The starting design is a 67-residue minibinder whose two helices lie against a Ppx/GppA phosphatase domain-containing protein from Gammaproteobacteria. Helix 1 runs across several target helices, while the connecting loop and helix 2 sit around a neighbouring target loop.

Target sequence: MPNTETEIRQRYSTIKFSVSAGISITVLHIGMEQTALAAGSGSEPGATLVLEIGSQKTAREYFKHVPPAPHEMENAITAVEDEVIRARAMMKNRSQLFTADASIREIALIAGVPESAEMTLSLDSVERSFERLAAVTLGRPASREGLPTSTTFAATLLILRELMQHLKFQSITLKT

Starting design: SREELEEILRRYARMADFLDKAFEGLLRFGDLDDEDGRRFMRNFLEELDKFRREFRESLEEYERRNR

Backbone model:
């Protein structure tokens, strides 16, 4: 397996190739054990960062119940926020946020974004999905909300929401 | 210290925000008059009580350490 920094650099390069020259982009990968960001305007990223949060890592460390309990969600939010804050220096300039993650594409489809080769998931849609997840933690059946029951889905959605919110991205563009 | 107190208040604010988001999810997407809605409300009240207790305990511990 390539390491997380190598993976994000390759994802950045692939996505940057499909975007107009000179546009500043940030590429996100929420991996199982780590989350990575690569930012730049050229063919190679000018900055990369690896955060110690991930879909499996965060779920394993914080979620003891299925669905997670409310206090488990709060503890996970706190931990994710602490890691995400370290990425603020990368976000000094405006950029467009991209991902090639299948898990984030799943979130977009569940949120009702029409399936296509290039999909855009708004922060508002992410927030609405998070509201559904929060209701599930308090007893609403996940099936009635159309949400997967896995704790790794909950962790992925939580990480995505915290990243977009704290780094001030209003949308994320999904590339296949 | 002030930093210690600020962290306690930020945790309170994060939990309160989470409970607000859960309530908004019920209001936006749920049926309020069915068994799922009633179970949600019962669970919400239990979590609110737990939140109150934990917050009070945190403030009392802070006050003991900073006398």
């Amino acid at each position: 397996m390539p390491n997380t920094e190598t993976e994000i650099r390759q994802r950045y390069s692939t996505i940057k190739f499909s975007v107009s020259a000179g546009i500043s982009i940030t590429v996100l990968h929420i991996g199982m054990e780590q989350t990575a960001l690569a930012a730049g305007s050229g063919s190679e990223p000018g900055a990369t960062l690896v955060l110690e949060i991930g879909s499996q890592k965060t779920a394993r460390e914080y979620f003891k119940h299925v669905p997670p309990a409310p206090h488990e969600m709060e503890n996970a939010i706190t931990a994710v926020e602490d890691e995400v804050i370290r990425a603020r220096a990368m976000m000094k300039n405006r950029s467009q946020l991209f991902t090639a993650d299948a898990s984030i594409r799943e979130i977009a489809l569940i949120a009702g974004v029409p399936e296509s080769a290039e999909m855009t998931l708004s922060l508002d849609s992410v927030e609405r999905s998070f509201e559904r997840l929060a209701a599930v933690t308090l007893g609403r059946p996940a099936s009635r909300e159309g949400l997967p029951t896995s704790t790794t889905f909950a962790a992925t959605l939580l990480i995505l929401r915290e990243l977009m919110q704290h780094l001030k991205f209003q949308s994320i563009t999904l590339k296949t | 210290s002030r930093e210690e107190l600020e962290e306690i208040l930020r945790r309170y604010a994060r939990m309160a925000d989470f409970l607000d988001k859960a309530f908004e999810g019920l209001l936006r997407f749920g049926d309020l008059d069915d068994e799922d809605g009633r179970r949600f409300m019962r669970n919400f009240l239990e979590e609110l009580d737990k939140f109150r207790r934990e917050f009070r305990e945190s403030l009392e511990e802070y006050e003991r350490r900073n006398r």

All structures and outcomes here are computed predictions, with no experimental check. Each step makes one or two replacements in the parent sequence, the best binder so far.

## Step 1: L26A

Q: What happens when L26A shortens a side chain on helix 1?

A: The design ranks better, and A26 is kept. Both residues only graze target A135 and R140, but binder F40 now meets target R140, while binder R14 loses its packing against target T78. The smaller residue may let its neighbours settle differently.

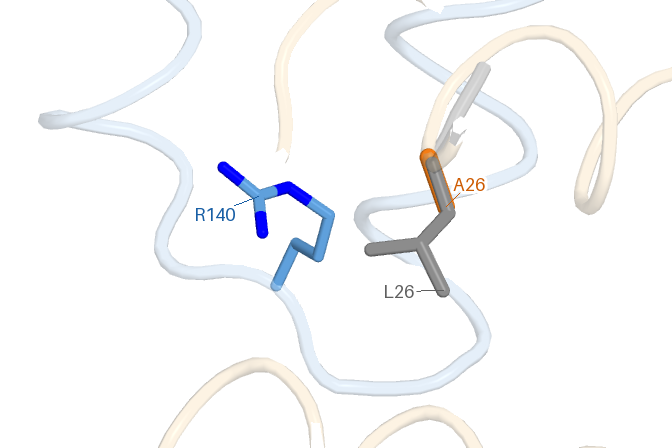
L26A beside target R140, with the old side chain gray, the new one orange and the target's residues blue. The close-ups each come from a single predicted structure, whose polar contacts are dashed; some don't hold up in repeat predictions, and the text doesn't count them.

## Step 2: R14S

Q: How does R14S, on helix 1, fare?

A: It is predicted to strengthen binding and joins the parent sequence. Arginine's salt bridge to target E81 and hydrogen bond to target T78 give way to a serine hydrogen bond with that same glutamate. Binder F18 loses target T137, but it and binder M15 gain target I77, suggesting that serine allows a closer fit.

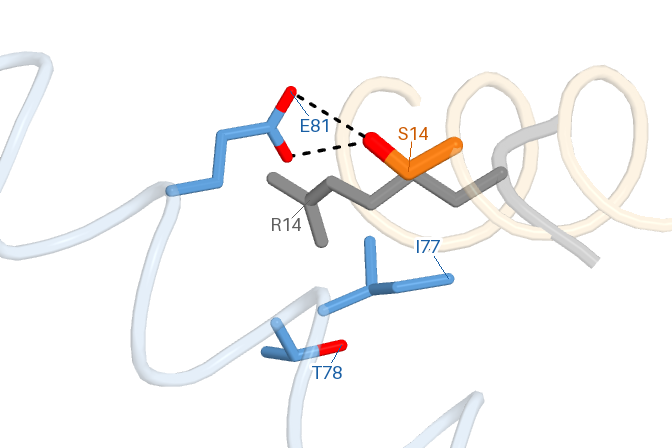
R14S with target I77, T78 and E81.

## Step 3: F18Y and K21S

Q: What follows from pairing F18Y with K21S on helix 1?

A: The pair ranks better and is carried forward. Y18 keeps the ring against target M73, E74, I77 and A134 and adds a hydrogen bond to target T137. S21 still touches target F130 and E131, without lysine's positive charge beside target R161. Either replacement could account for the gain.

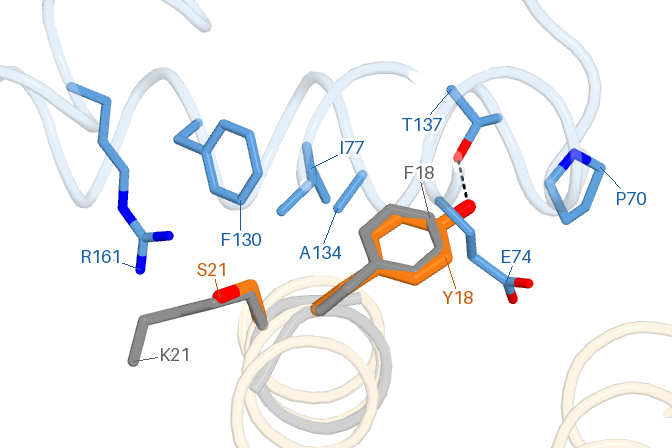
F18Y and K21S with target residues including I77, F130, T137 and R161.

## Step 4: R28Q

Q: Does removing a helix 1 charge with R28Q matter?

A: The ranking hardly moves, so R28 stays. Arginine lies against target R128 and forms a salt bridge with target E131. Glutamine hydrogen-bonds to that glutamate and touches target R132, while binder E47 loses target L138. A neutral polar partner seems adequate here.

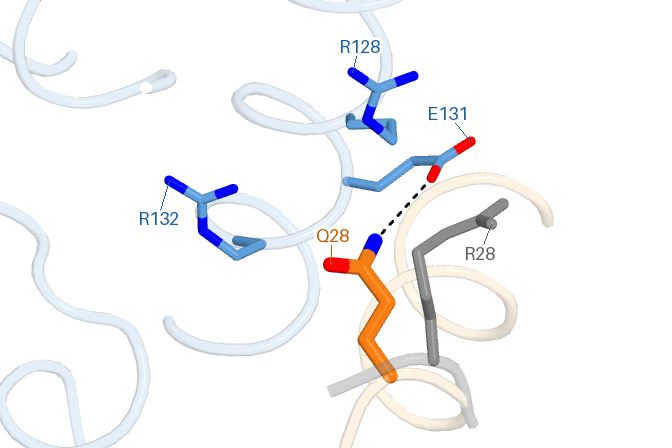
R28Q with target R128, E131 and R132.

## Step 5: M15I and L27V

Q: And two hydrophobic replacements on helix 1, M15I and L27V?

A: Predicted binding strengthens, and both are retained. I15 keeps methionine's contact with target E74 but loses target I77, and position 27 has no lasting target contact before or after. Binder R11 gains a hydrogen bond to target N75. The replaced residues' own contacts do not explain the improvement.

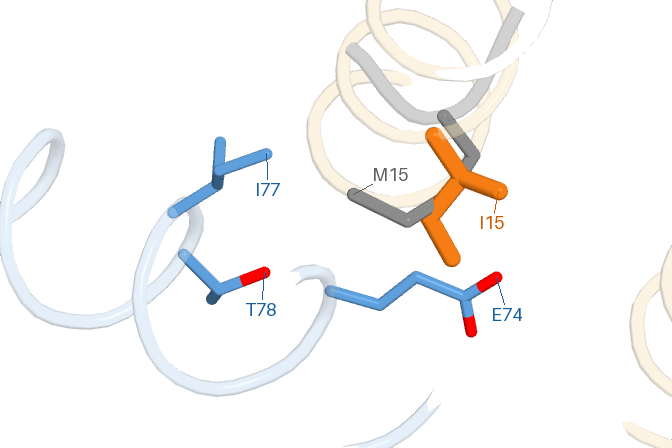
M15I with target E74, I77 and T78.

## Step 6: R11E

Q: What does reversing a helix 1 charge with R11E do?

A: It ranks far worse and is dropped. Arginine hydrogen-bonds to target N75 and T78, whereas the variant cannot be placed reliably on the target. Nearby target E74 and E81 plausibly repel another acidic group.

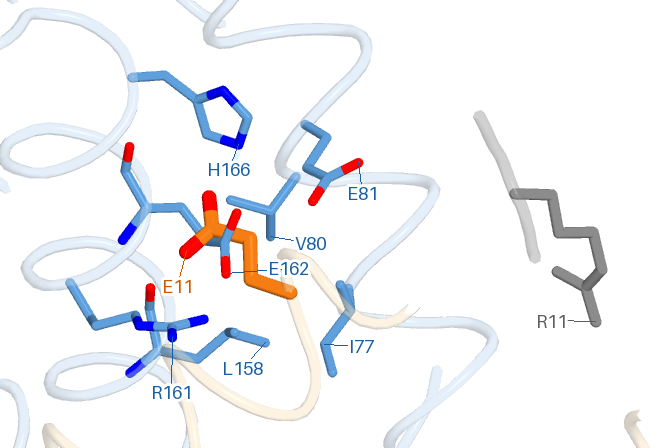
R11E overlaid on the parent's pose, with target residues including I77, E81 and R161.

## Step 7: F29A

Q: Suppose F29A removes an aromatic ring from the end of helix 1?

A: This ranks better and becomes the parent sequence. Phenylalanine rests against target R128 and R132, while alanine merely brushes target R140 and E145. Binder D31 regains a salt bridge to target R144, so losing the ring may help the binder's loop seat itself.

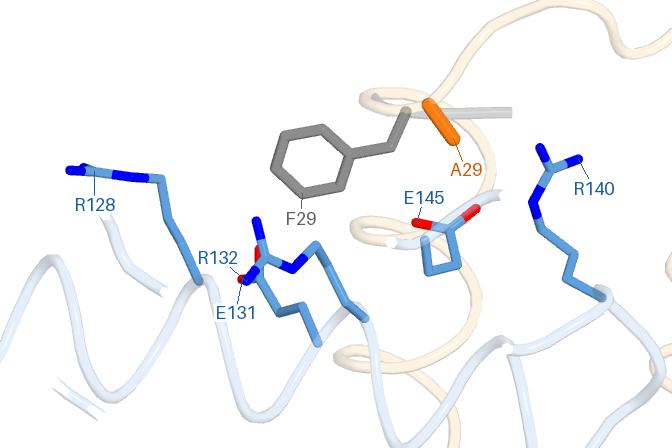
F29A with target R128, E131, R132, R140 and E145.

## Step 8: S21Y

Q: What about adding a ring to helix 1 with S21Y?

A: Binding is predicted to weaken, and S21 remains. Tyrosine keeps serine's contacts with target F130 and E131, reaches target R161 and hydrogen-bonds to target E127. These added contacts do not explain the decline, though crowding among charged side chains might.

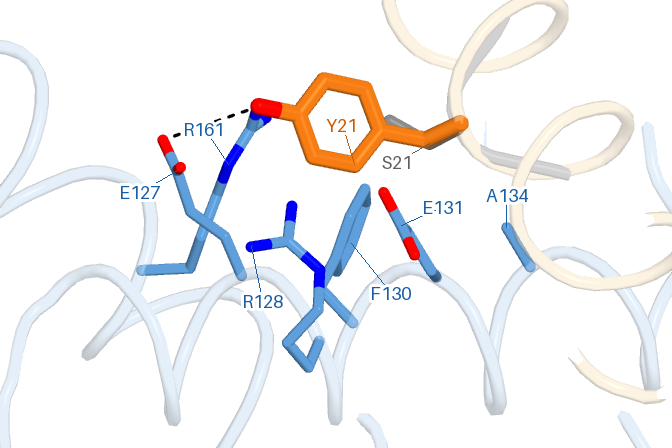
S21Y with target residues including E127, F130, E131 and R161.

## Step 9: D36M

Q: How does helix 2 respond to D36M?

A: The design ranks far worse, so the parent sequence stands. Aspartate touches target P141 and forms a salt bridge with target R144. With methionine, no dependable binding arrangement emerges, probably because that charge pair is gone.

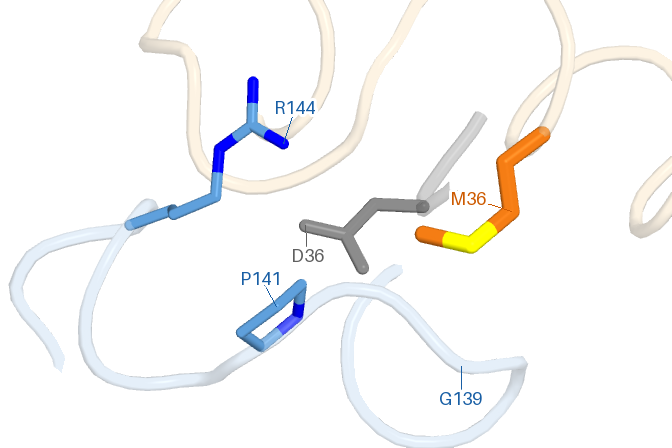
D36M overlaid on the parent's pose, with target G139, P141 and R144.

## Step 10: R28A

Q: Where does R28A, on helix 1, land?

A: It ranks far worse and is discarded. Alanine cannot reproduce arginine's contacts with target R128 and E131, and the binder's placement becomes uncertain. Glutamine's tolerance in step 4, albeit in an earlier parent sequence, suggests that polar reach matters more than charge.

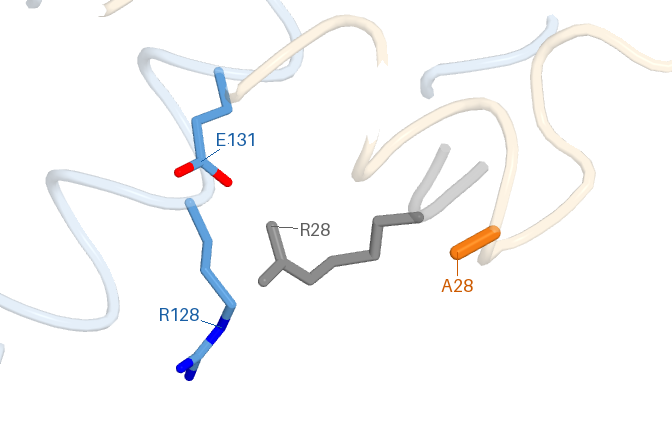
R28A overlaid on the parent's pose, with target R128 and E131.

## Step 11: D36T

Q: What if D36T puts a small polar residue on helix 2?

A: Predicted binding weakens greatly, and D36 stays. Aspartate's contacts with target P141 and R144 give way to an unresolved interface. Threonine is close in size but, like methionine, neutral, which points to the negative charge as the important feature.

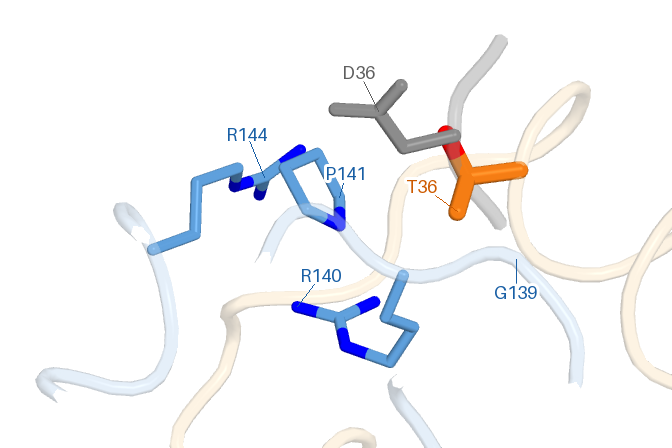
D36T overlaid on the parent's pose, with target G139, R140, P141 and R144.

## Step 12: R10K and A26E

Q: How do R10K and A26E, both on helix 1, do together?

A: They rank far worse, and neither is kept. In the parent sequence, R10 pairs with target D82 and A26 lightly touches target A135 and R140. The variant has no trustworthy placement. Lysine preserves the charge, so glutamate in a possibly tight space is the likelier cause, but the two effects are not separated.

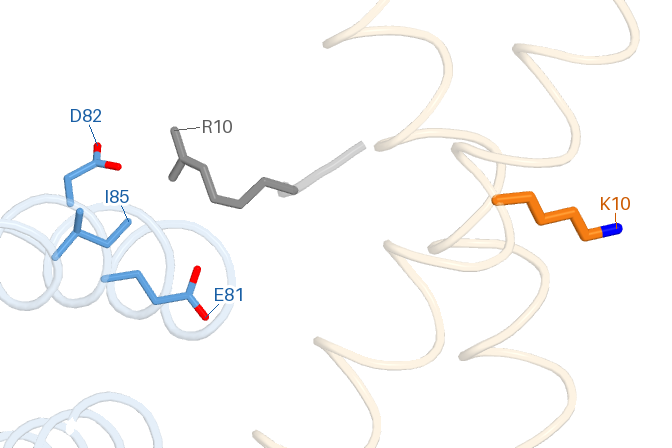
R10K overlaid on the parent's pose, with target E81, D82 and I85.

## Step 13: R39S and N43L

Q: What comes of combining R39S and N43L on helix 2?

A: Much weaker binding is predicted, and both are set aside. Binder R39 and N43 hydrogen-bond to the backbone of target G139 and L138, respectively. Serine is probably too short and leucine's side chain cannot hydrogen-bond, so either might explain why the variant finds no clear seat.

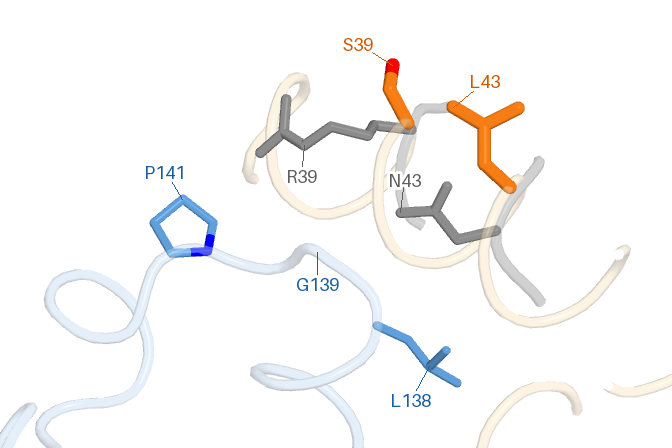
R39S and N43L overlaid on the parent's pose, with target L138, G139 and P141.

## Step 14: R11K

Q: Does R11K, exchanging basic residues on helix 1, make a difference?

A: It ranks about level, leaving the parent sequence unchanged. Lysine loses arginine's hydrogen bonds to target N75 and T78 and only skims the latter. Positive charge near this acidic surface may count for more than those bonds.

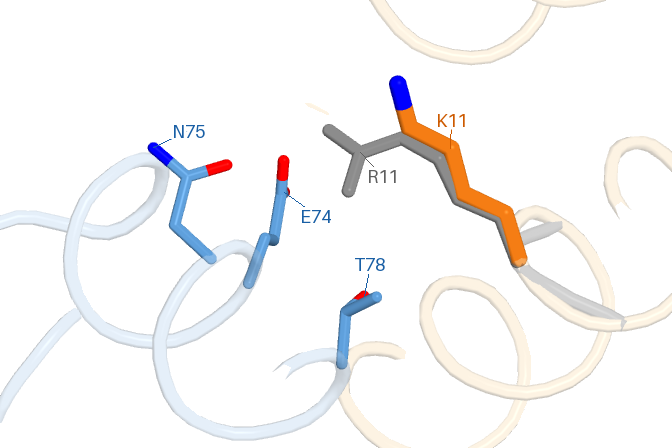
R11K with target E74, N75 and T78.

## Step 15: R11N

Q: And an amide at the same position, R11N?

A: The ranking is far worse, and R11 is retained. Arginine's bonds to target N75 and T78 have no reliable counterpart, since the complex is now uncertain. Asparagine is shorter and uncharged, and all the replacements here fit a preference for a long, positive side chain.

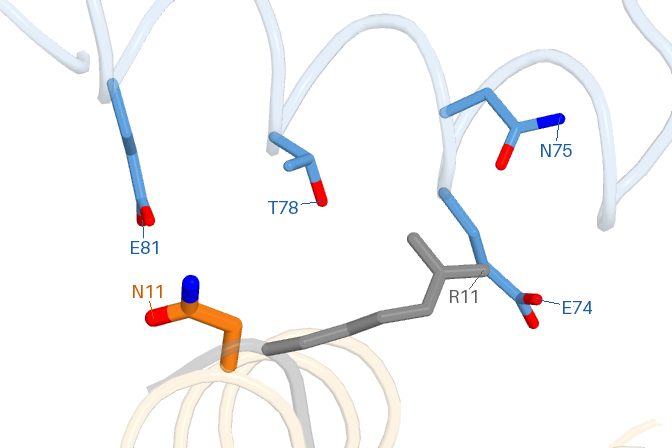
R11N overlaid on the parent's pose, with target E74, N75, T78 and E81.

## Step 16: A22V

Q: What is the effect of A22V, a modest enlargement on helix 1?

A: It ranks far worse, so A22 stays. Both residues sit against target A134 and L138, and the contacts alone give no reason. Branched valine may crowd a snug site or suit the helix less well.

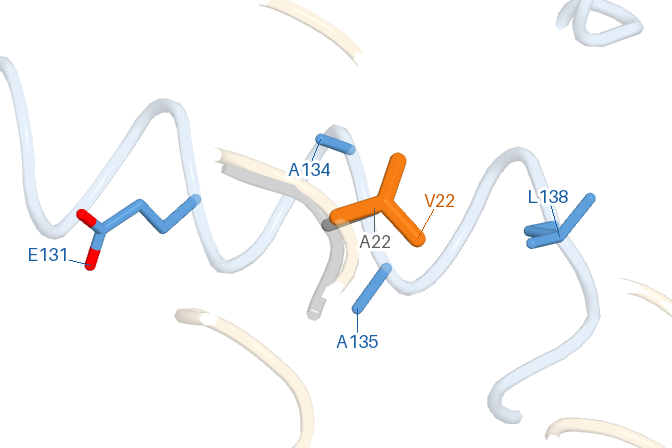
A22V with target E131, A134, A135 and L138.

## What the target favors

The best design comes from step 7 and ranks far better than the start, with a confidently predicted interface. It carries R14S, M15I, F18Y, K21S, L26A, L27V and F29A.

Final design: SREELEEILRRYASIADYLDSAFEGAVRAGDLDDEDGRRFMRNFLEELDKFRREFRESLEEYERRNR

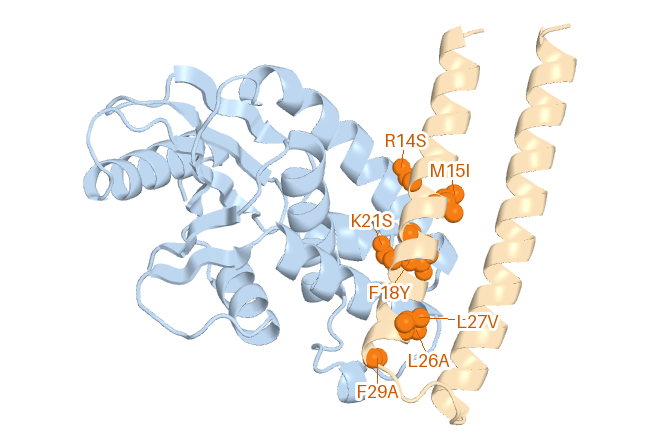
The final complex, with the target pale blue, the binder pale orange and side chains that differ from the start as orange spheres.

The predictions favor a compact hydrophobic centre. Binder Y18 lies among target P70, M73, I77 and A134 and hydrogen-bonds to target T137, while binder A22 and F40 cover target L138.

Around that centre, they favor a long positive side chain at binder position 11, a long polar one at 28 to reach target E131, and a negative one at 36 facing target R144. Binder R39 and N43, tested only together, appear worth keeping as hydrogen-bond donors to the target's backbone.

Small residues are favored at binder positions 14, 21, 22, 26 and 29. The predictions argue against neutralizing 11 or 36, cutting 28 back to alanine, or adding bulk at 21 or 22, even when the larger residue touches more of the target.